Researcher: An exposed phenylalanine sits on a strand of our target, Essential recombination function protein, with a nanobody lying across it.
The target sequence, possibly a single domain: MKKIENTTEVKETKEETLKRLFLDNGLVKEDVYKDKRGFVIITRTGIDKIVSKQNITVAYEPVVMQKDWVVMRATATMKSGHKAKDVRNMMSFGEASDDNLMGGGKKFPVAMAEKRAMSRVVLKVAGFYEQGVFGQDEITD
The starting nanobody: DVQLVESGGGLVQPGGSLRLSCAASESSFRINSMAWYRQGPGEQRELVAVIFTGGRTYYADSVKGRFTISRDNAKNMVYLLMSNLRPEDTAVYYCNRNGDGPWGQGTQVTVSS

The two are predicted to dock like this:
Amino acid sequence: MKKIENTTEVKETKEETLKRLFLDNGLVKEDVYKDKRGFVIITRTGIDKIVSKQNITVAYEPVVMQKDWVVMRATATMKSGHKAKDVRNMMSFGEASDDNLMGGGKKFPVAMAEKRAMSRVVLKVAGFYEQGVFGQDEITD
Amino acid sequence: DVQLVESGGGLVQPGGSLRLSCAASESSFRINSMAWYRQGPGEQRELVAVIFTGGRTYYADSVKGRFTISRDNAKNMVYLLMSNLRPEDTAVYYCNRNGDGPWGQGTQVTVSS
């Protein structure tokens, strides 16, 4: 019987990690796509699934509230257990301005900034951001 | 995949200037806001400055008018030009994307006579 192997800690590949994250959050093929630059993008619907599955709470704070420029700070909390060590807190910004809004979105800069902040911070707290995954609302081009 | 490496820190006298640099990976730089944070001795990490993808900037009140954040999208670089430095600016400075971690080792700035 072999007692110890020097390869007992086989690290997951990026693909294996993403598969696990997708399954753990109930994501399906339609929730994910690649953009032209090769970034893995989670749809708005996919973000909502992550929030629901992980019971993530998001708090918002306005940072800039101007007619043509809105910045929201979002703070996400995710609890995976009952102990303090099982709580993750992450913060991110969402920005909306005349420079990065298109079409009908220009009428709703606060809503767009909020959605961008929420998208980014949810992916951060749920571990997707470390894997180079972005939300649909974060992509401006 | 993004790695952030801070540099440019050092020892400087009050009133002096330093330019911090942050090197980022190429693939995701353009779609991220970039920020500088700092953490002084015994203090919590605090936001210093943010530069958004369109070039707009936001500064903490404590550094407004003295610090300038900038970015070079062609080189995937973020800079923090610090002028008129004060002892209370002494801290480890961290570069980050989108306002929060993960955190690198940072670069030490010490302002002392």
């Amino acid at each position: 019987m072999k007692k110890i192997e020097n390869t007992t800690e086989v690290k997951e590949t990026k693909e294996e990690t993403l598969k696990r994250l997708f399954l753990d959050n109930g994501l399906v093929k339609e929730d994910v796509y690649k953009d032209k630059r090769g970034f893995v993008i989670i749809t708005r619907t996919g973000i909502d699934k992550i929030v629901s599955k992980q019971n993530i709470t998001v708090a918002y704070e306005p940072v800039v509230m101007q007619k043509d420029w809105v910045v929201m700070r979002a703070t996400a909390t995710m609890k995976s257990g009952h102990k303090a060590k099982d709580v993750r807190n992450m913060m991110s910004f969402g920005e909306a301005s005349d420079d990065n809004l298109m079409g009908g979105g220009k009428k709703f800069p606060v809503a767009m900034a909020e959605k961008r902040a929420m998208s980014r911070v949810v992916l951060k707290v749920a571990g997707f951001y470390e894997q180079g995954v972005f939300g649909q609302d974060e992509i401006t081009d | 995949d993004v790695q952030l490496v801070e540099s440019g820190g050092g020892l400087v006298q009050p009133g002096g200037s330093l330019r911090l640099s942050c090197a980022a990976s190429e693939s995701s730089f353009r779609i991220n806001s970039m920020a500088w944070y700092r953490q002084g001795p015994g203090e919590q990490r605090e936001l210093v400055a943010v530069i958004f993808t369109g070039g707009r900037t936001y500064y903490a009140d404590s550094v407004k008018g003295r610090f300038t954040i900038s970015r070079d999208n062609a080189k995937n670089m973020v800079y923090l030009l610090m002028s008129n430095l004060r002892p209370e600016d002494t801290a480890v400075y961290y570069c980050n994307r989108n306002g929060d971690g993960p955190w690198g080792q940072g670069t030490q700035v010490t302002v002392s006579s």

Modeller: That is the target's Phe93, which the binder's Leu47 and Val50 cover. Numbering is sequential along each chain, not by an antibody scheme. All structures and binding outcomes here are computed predictions, with no assay behind them.

Researcher: Is the I31S+F52I+R97L+G99S variant predicted to strengthen or weaken binding?

Modeller: To weaken it greatly, with no reliable placement on the target. Ile31 in CDR1 loses its seat on target Phe39 and Phe134, and Phe52 in CDR2 its seat on Trp69, Val71 and Glu95. Smaller side chains may cover these surfaces poorly, but the CDR3 replacements could equally be responsible.

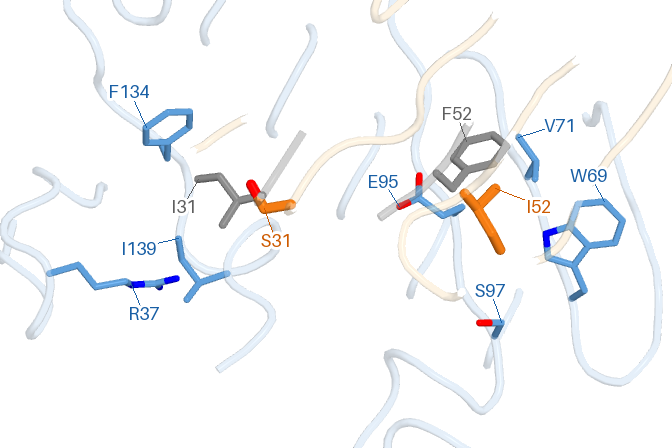
F52I and I31S near target Trp69, Val71 and Phe134, with old side chains gray, new ones orange and target residues blue. Here and below, any dashes link polar atoms that lie close in one sampled model; a bond that most other predictions lack is treated as absent in the text.

Researcher: Would Y58I in CDR2 change binding?

Modeller: Yes, predicted binding is stronger, and this becomes the current lead. Tyr58 rests on target Val63 and Val64, whereas isoleucine meets Val64, Trp69 and Val71, and binder Phe52 gains target Phe93. A compact, branched side chain seems to fit this hydrophobic patch better.

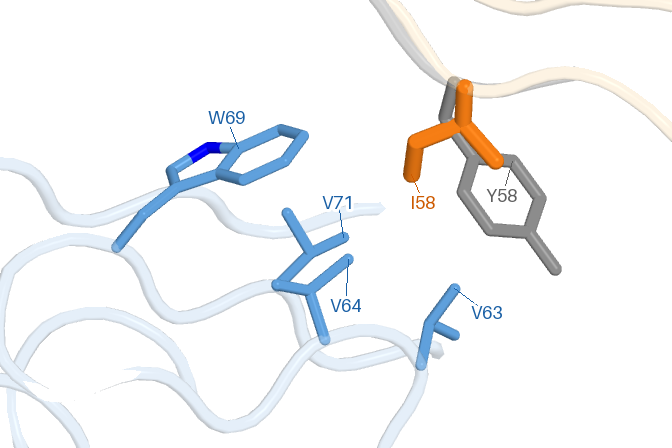
Y58I with target Val63, Val64, Trp69 and Val71.

Researcher: Does N98L in CDR3 help or hurt?

Modeller: It hurts badly in the prediction, leaving no dependable pose. Asn98 hydrogen-bonds to target Tyr129, lies against Arg120, and bonds through its backbone to Ser92 and Lys124. In this lead, leucine may crowd charged groups without offering them a polar partner.

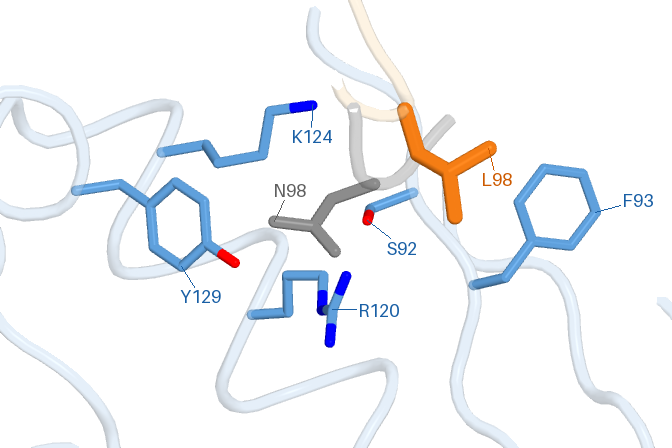
N98L with target Ser92, Arg120, Lys124 and Tyr129.

Researcher: Does E26T+R56Y+N98Y+G99V favour binding or disfavour it?

Modeller: The prediction strongly disfavours it, and the pose is uncertain. Binder Glu26 has no steady contact to lose, but Arg56 gives up a salt bridge to target Asp99, and CDR3 gains bulk at two tight spots. The blame cannot be apportioned.

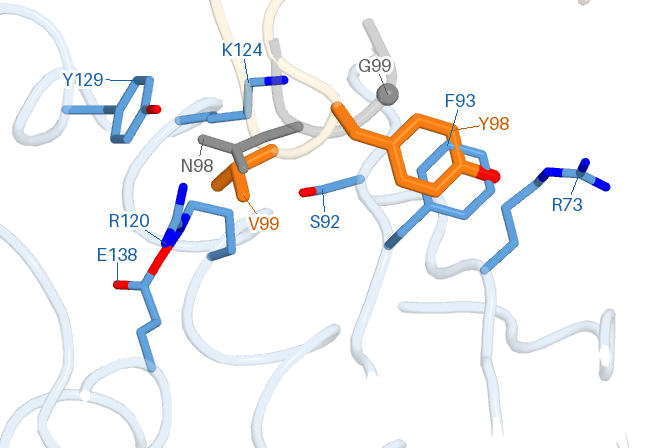
N98Y and G99V overlaid on the earlier pose, near target Phe93, Arg120 and Lys124.

Researcher: Should N98M strengthen or weaken binding?

Modeller: It is predicted to weaken it greatly. Methionine reaches target Phe93 and keeps the backbone bond to Lys124, but Tyr129 loses its hydrogen bonds to binder positions 98 and 32. The added hydrophobic contact apparently cannot make up for that.

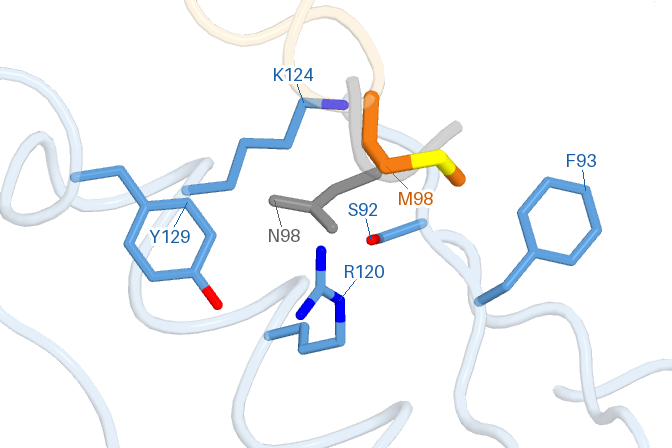
N98M with target Phe93, Lys124 and Tyr129.

Researcher: Would D100R in CDR3 bind any differently from the current lead?

Modeller: No, predicted binding is about the same, though the pose shifts. Asp100 bonds to target Met91 and Lys124. Arginine instead reaches Tyr129, Gly132, Val133 and Phe134 and forms a salt bridge with Glu138. Meanwhile CDR1 loses contact with Phe134 and Tyr129, so gains and losses may cancel.

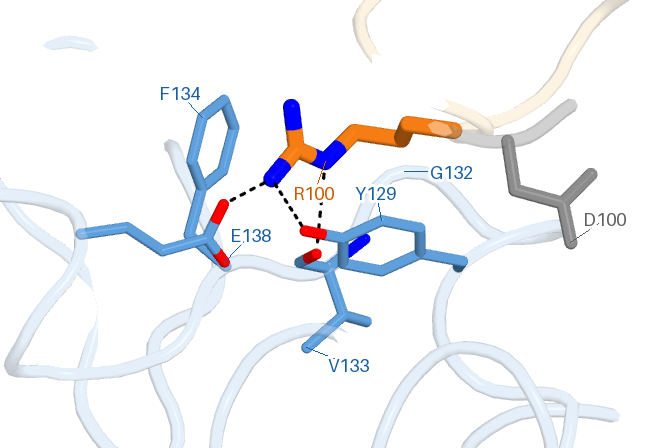
D100R near target Tyr129, Phe134 and Glu138, with the old binder overlaid on the new pose.

Researcher: Does V50Y+R56K+T57Y+N98R help or hurt?

Modeller: It hurts predicted binding, and the binder moves. Tyr50 still covers target Phe93 and Tyr57 only grazes Trp69. Lys56 lacks the bridge to target Asp99, while Arg98 turns to Tyr129 and drops the bonds to Ser92 and Lys124. Either loss could matter.

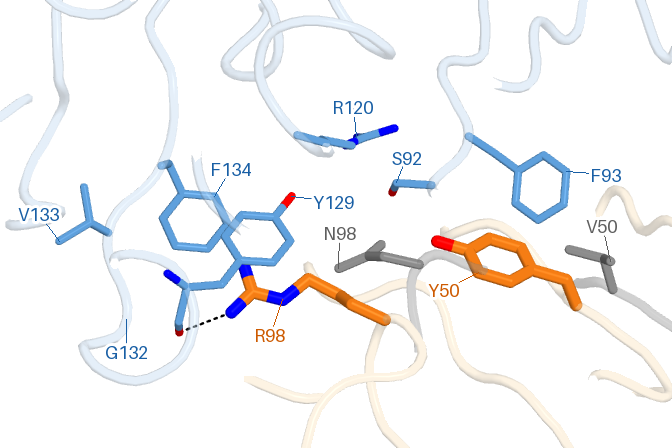
N98R and V50Y with target Phe93, Arg120 and Tyr129.

Researcher: Is G99E favourable or unfavourable?

Modeller: Unfavourable, by the prediction. Binder Gly99 skims the target's strand around Ser92. Glutamate leans on Phe93, but binder Asn98 loses its bond to Ser92 and Ile58 leaves Val64 and Val71. There may be little room for a side chain here.

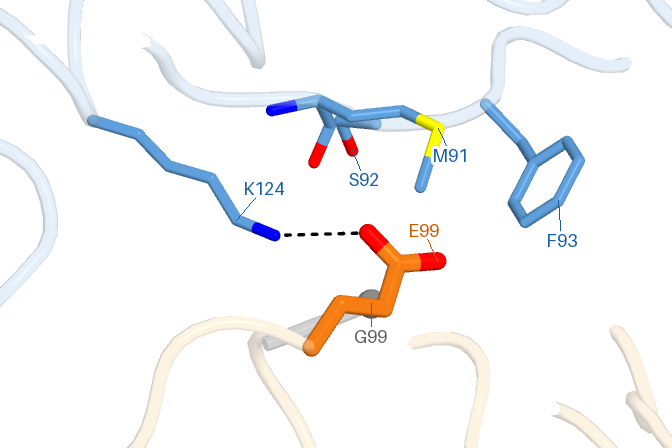
G99E near target Met91, Ser92 and Phe93, with the old binder overlaid on the new pose.

Researcher: Is N98D expected to strengthen or weaken binding?

Modeller: Neither; predicted binding holds about level. Aspartate forms salt bridges with target Arg120 and Lys124, but the asparagine's bond to Tyr129 goes, as does a bond from binder Asp100 to target Met91. The cost of stripping water from the charge may also offset the gain.

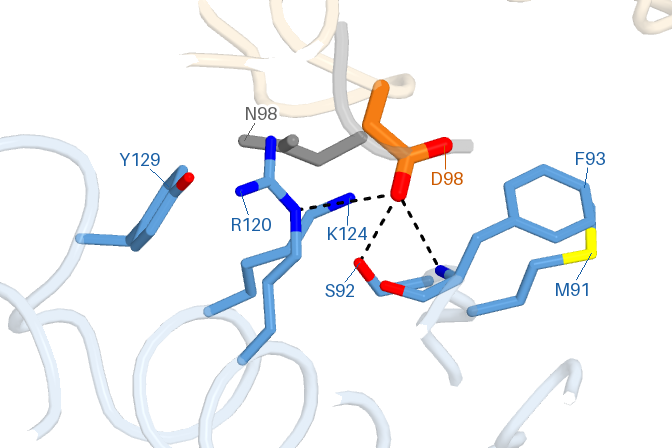
N98D with target Ser92, Arg120 and Lys124.

Researcher: Would I31L+T57N+I58M+D100E make a difference?

Modeller: Yes, predicted binding is far weaker, with no trustworthy pose. These mostly conservative replacements reshape the side chains facing target Phe39, Trp69 and Met91. Shape may matter as much as chemical class, though no single culprit emerges.

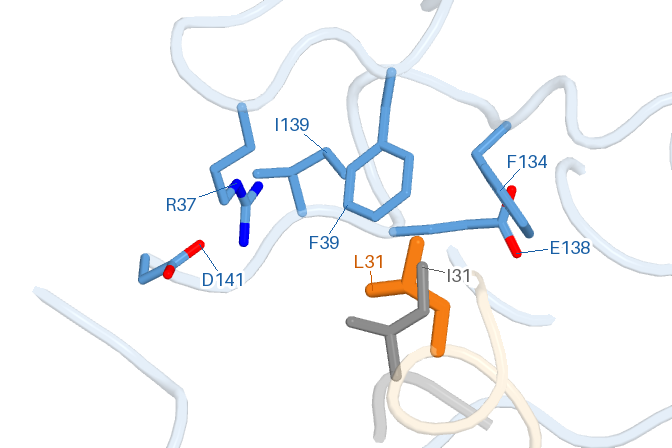
I31L with target Phe39, Phe134 and Ile139.

Researcher: Does R56T in CDR2 help or hurt?

Modeller: It hurts severely in the model, which finds no convincing placement. Arg56 lies along target Trp69 and pairs with Asp99. Threonine is uncharged and probably too short to do both jobs.

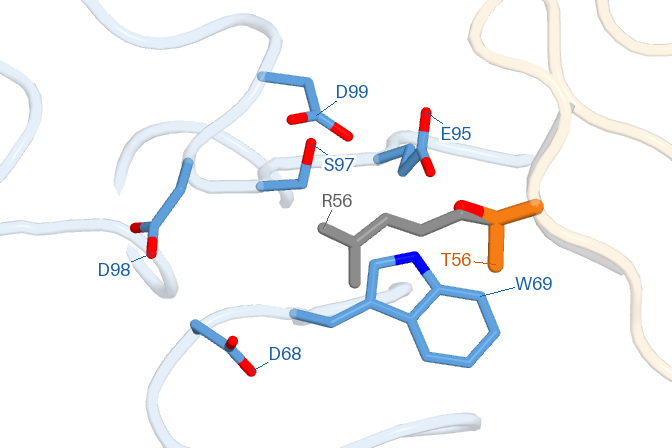
R56T overlaid on the earlier pose, near target Trp69 and Asp99.

Researcher: Does N98G favour binding or disfavour it?

Modeller: Neither, the prediction suggests. Glycine gives up the asparagine's hydrogen bonds and merely brushes target Met91, Ser92 and Phe93. Those bonds therefore look dispensable, and the trouble with leucine and methionine more likely comes from nonpolar bulk in a polar setting.

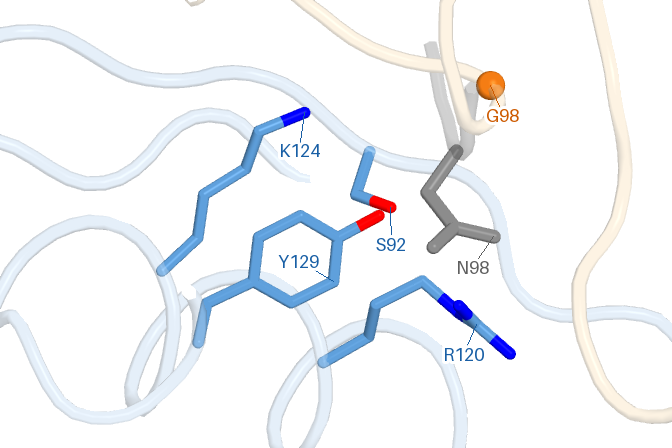
N98G with target Ser92, Arg120, Lys124 and Tyr129.

Researcher: Is R56V predicted to strengthen or weaken binding?

Modeller: To weaken it greatly, again without a reliable pose. Valine is hydrophobic but fares like threonine, suggesting that target Trp69 and Asp99 call for arginine's reach and charge.

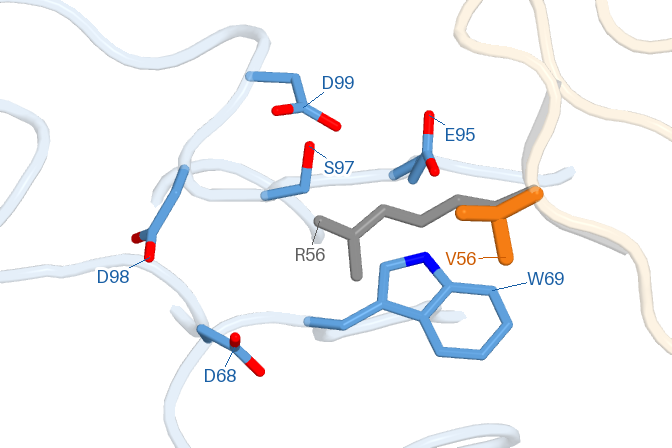
R56V overlaid on the earlier pose, near target Trp69 and Asp99.

Researcher: Would N32D+S33H+T57A+N98L bind any differently?

Modeller: Yes, more strongly in the prediction, making it the current lead. In CDR1, position 32 trades its hydrogen bond to target Tyr129 for a salt bridge with Arg120 and contact with Phe134. His33 settles against Arg120, where serine had no steady contact. Ala57 only grazes Trp69, and Leu98 sits on Phe93. Since N98L alone fares badly, its companions change the result, perhaps by giving Arg120 new partners, though none is tested singly.

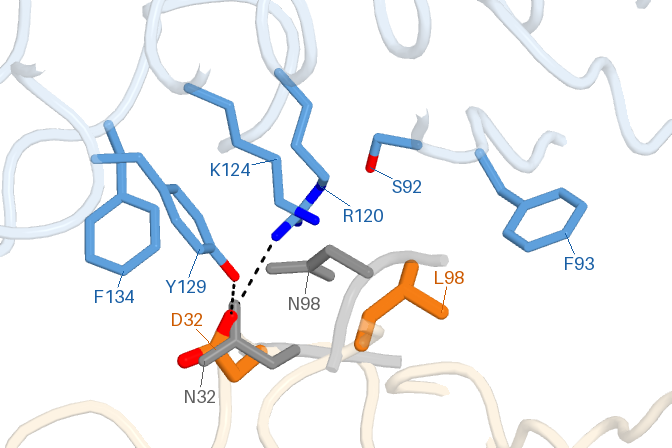
N98L and N32D with target Phe93, Arg120 and Phe134.

Researcher: Does L98F help or hurt?

Modeller: It hurts predicted binding. The ring keeps leucine's contacts with target Phe93 and Lys124 and adds Met91 and Ser92. The contacts do not explain the decline, though the ring may be too bulky.

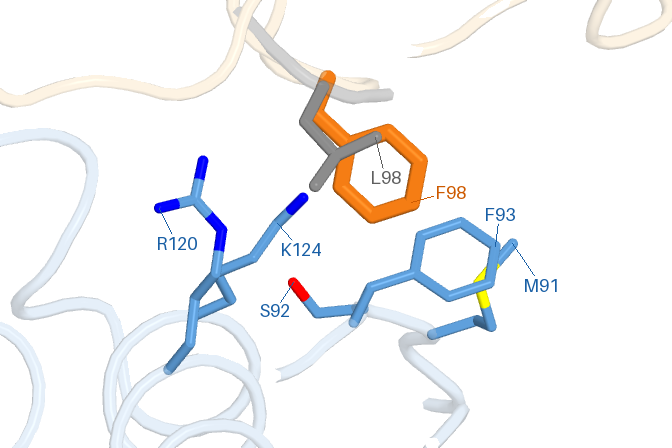
L98F with target Met91, Ser92 and Phe93.

Researcher: On this lead, does D100R favour binding or disfavour it?

Modeller: The prediction favours it, and it becomes the current lead. Asp100 rests on target Lys124 and Tyr129. Arginine spans Tyr129, Gly132 and Phe134, hydrogen-bonds to Tyr129 and the Val133 backbone, and pairs with Glu138. Binder Gly101 gains a backbone bond to Tyr129, Arg56 one to target Asp68, and Asp1 a salt bridge to Lys14. This time CDR1 has no Tyr129 bond to lose, and binder Asp32 may soften the repulsion from nearby target Arg120.

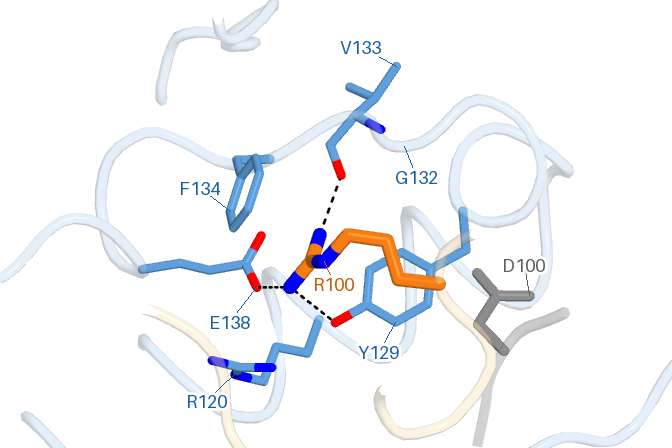
D100R near target Arg120, Tyr129, Phe134 and Glu138, with the old binder overlaid on the new pose.

Researcher: Is R97K in CDR3 expected to strengthen or weaken binding?

Modeller: Neither; predicted binding stays about the same, so the lead stands. Both side chains only brush the target near Tyr129. Binder Ser28 gains target Phe134 while Asp1 loses Lys14, apparently an even trade.

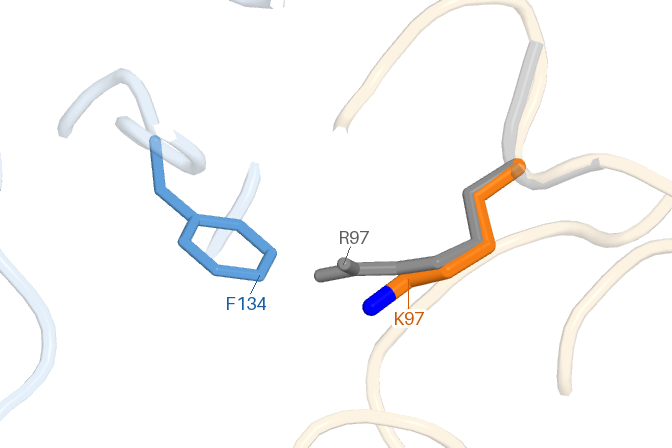
R97K with target Phe134.

Researcher: Which design is best overall?

Modeller: The one carrying N32D+S33H+T57A+Y58I+N98L+D100R. It is predicted to bind far better than the start, with a confidently modelled interface.
Its sequence: DVQLVESGGGLVQPGGSLRLSCAASESSFRIDHMAWYRQGPGEQRELVAVIFTGGRAIYADSVKGRFTISRDNAKNMVYLLMSNLRPEDTAVYYCNRLGRGPWGQGTQVTVSS

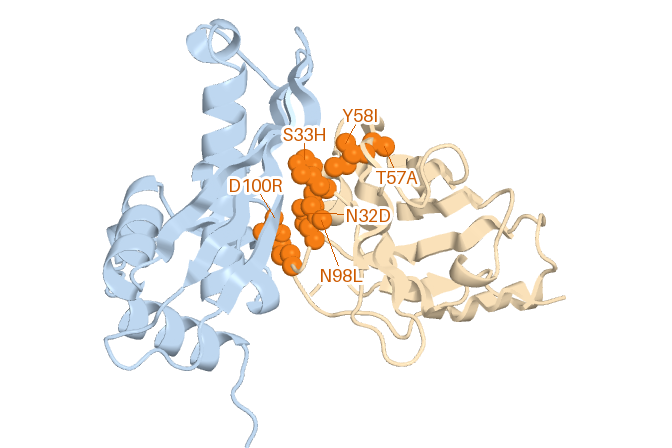
The final complex, target pale blue and binder pale orange, with side chains that differ from the start as orange spheres.

Researcher: What does this target want from a binder?

Modeller: The predictions favour hydrophobic cover for the target's Phe93, Trp69 and neighbouring valines, supplied by binder Leu47, Val50, Phe52 and a compact Ile58. Binder Ile31 covers target Phe39 and Phe134. Around these patches they favour well-placed charges: Arg56 across target Trp69 to Asp99, Asp32 with His33 at target Arg120 and, in that setting, Arg100 reaching target Glu138.

Binder position 98 depends on its neighbours. Asparagine, aspartate and glycine are comparable beside the original CDR1, while leucine is favoured only together with the replacements at 32, 33 and 57. The predictions argue against short side chains at 56, an aromatic ring at 98, and adding bulk at binder Gly99.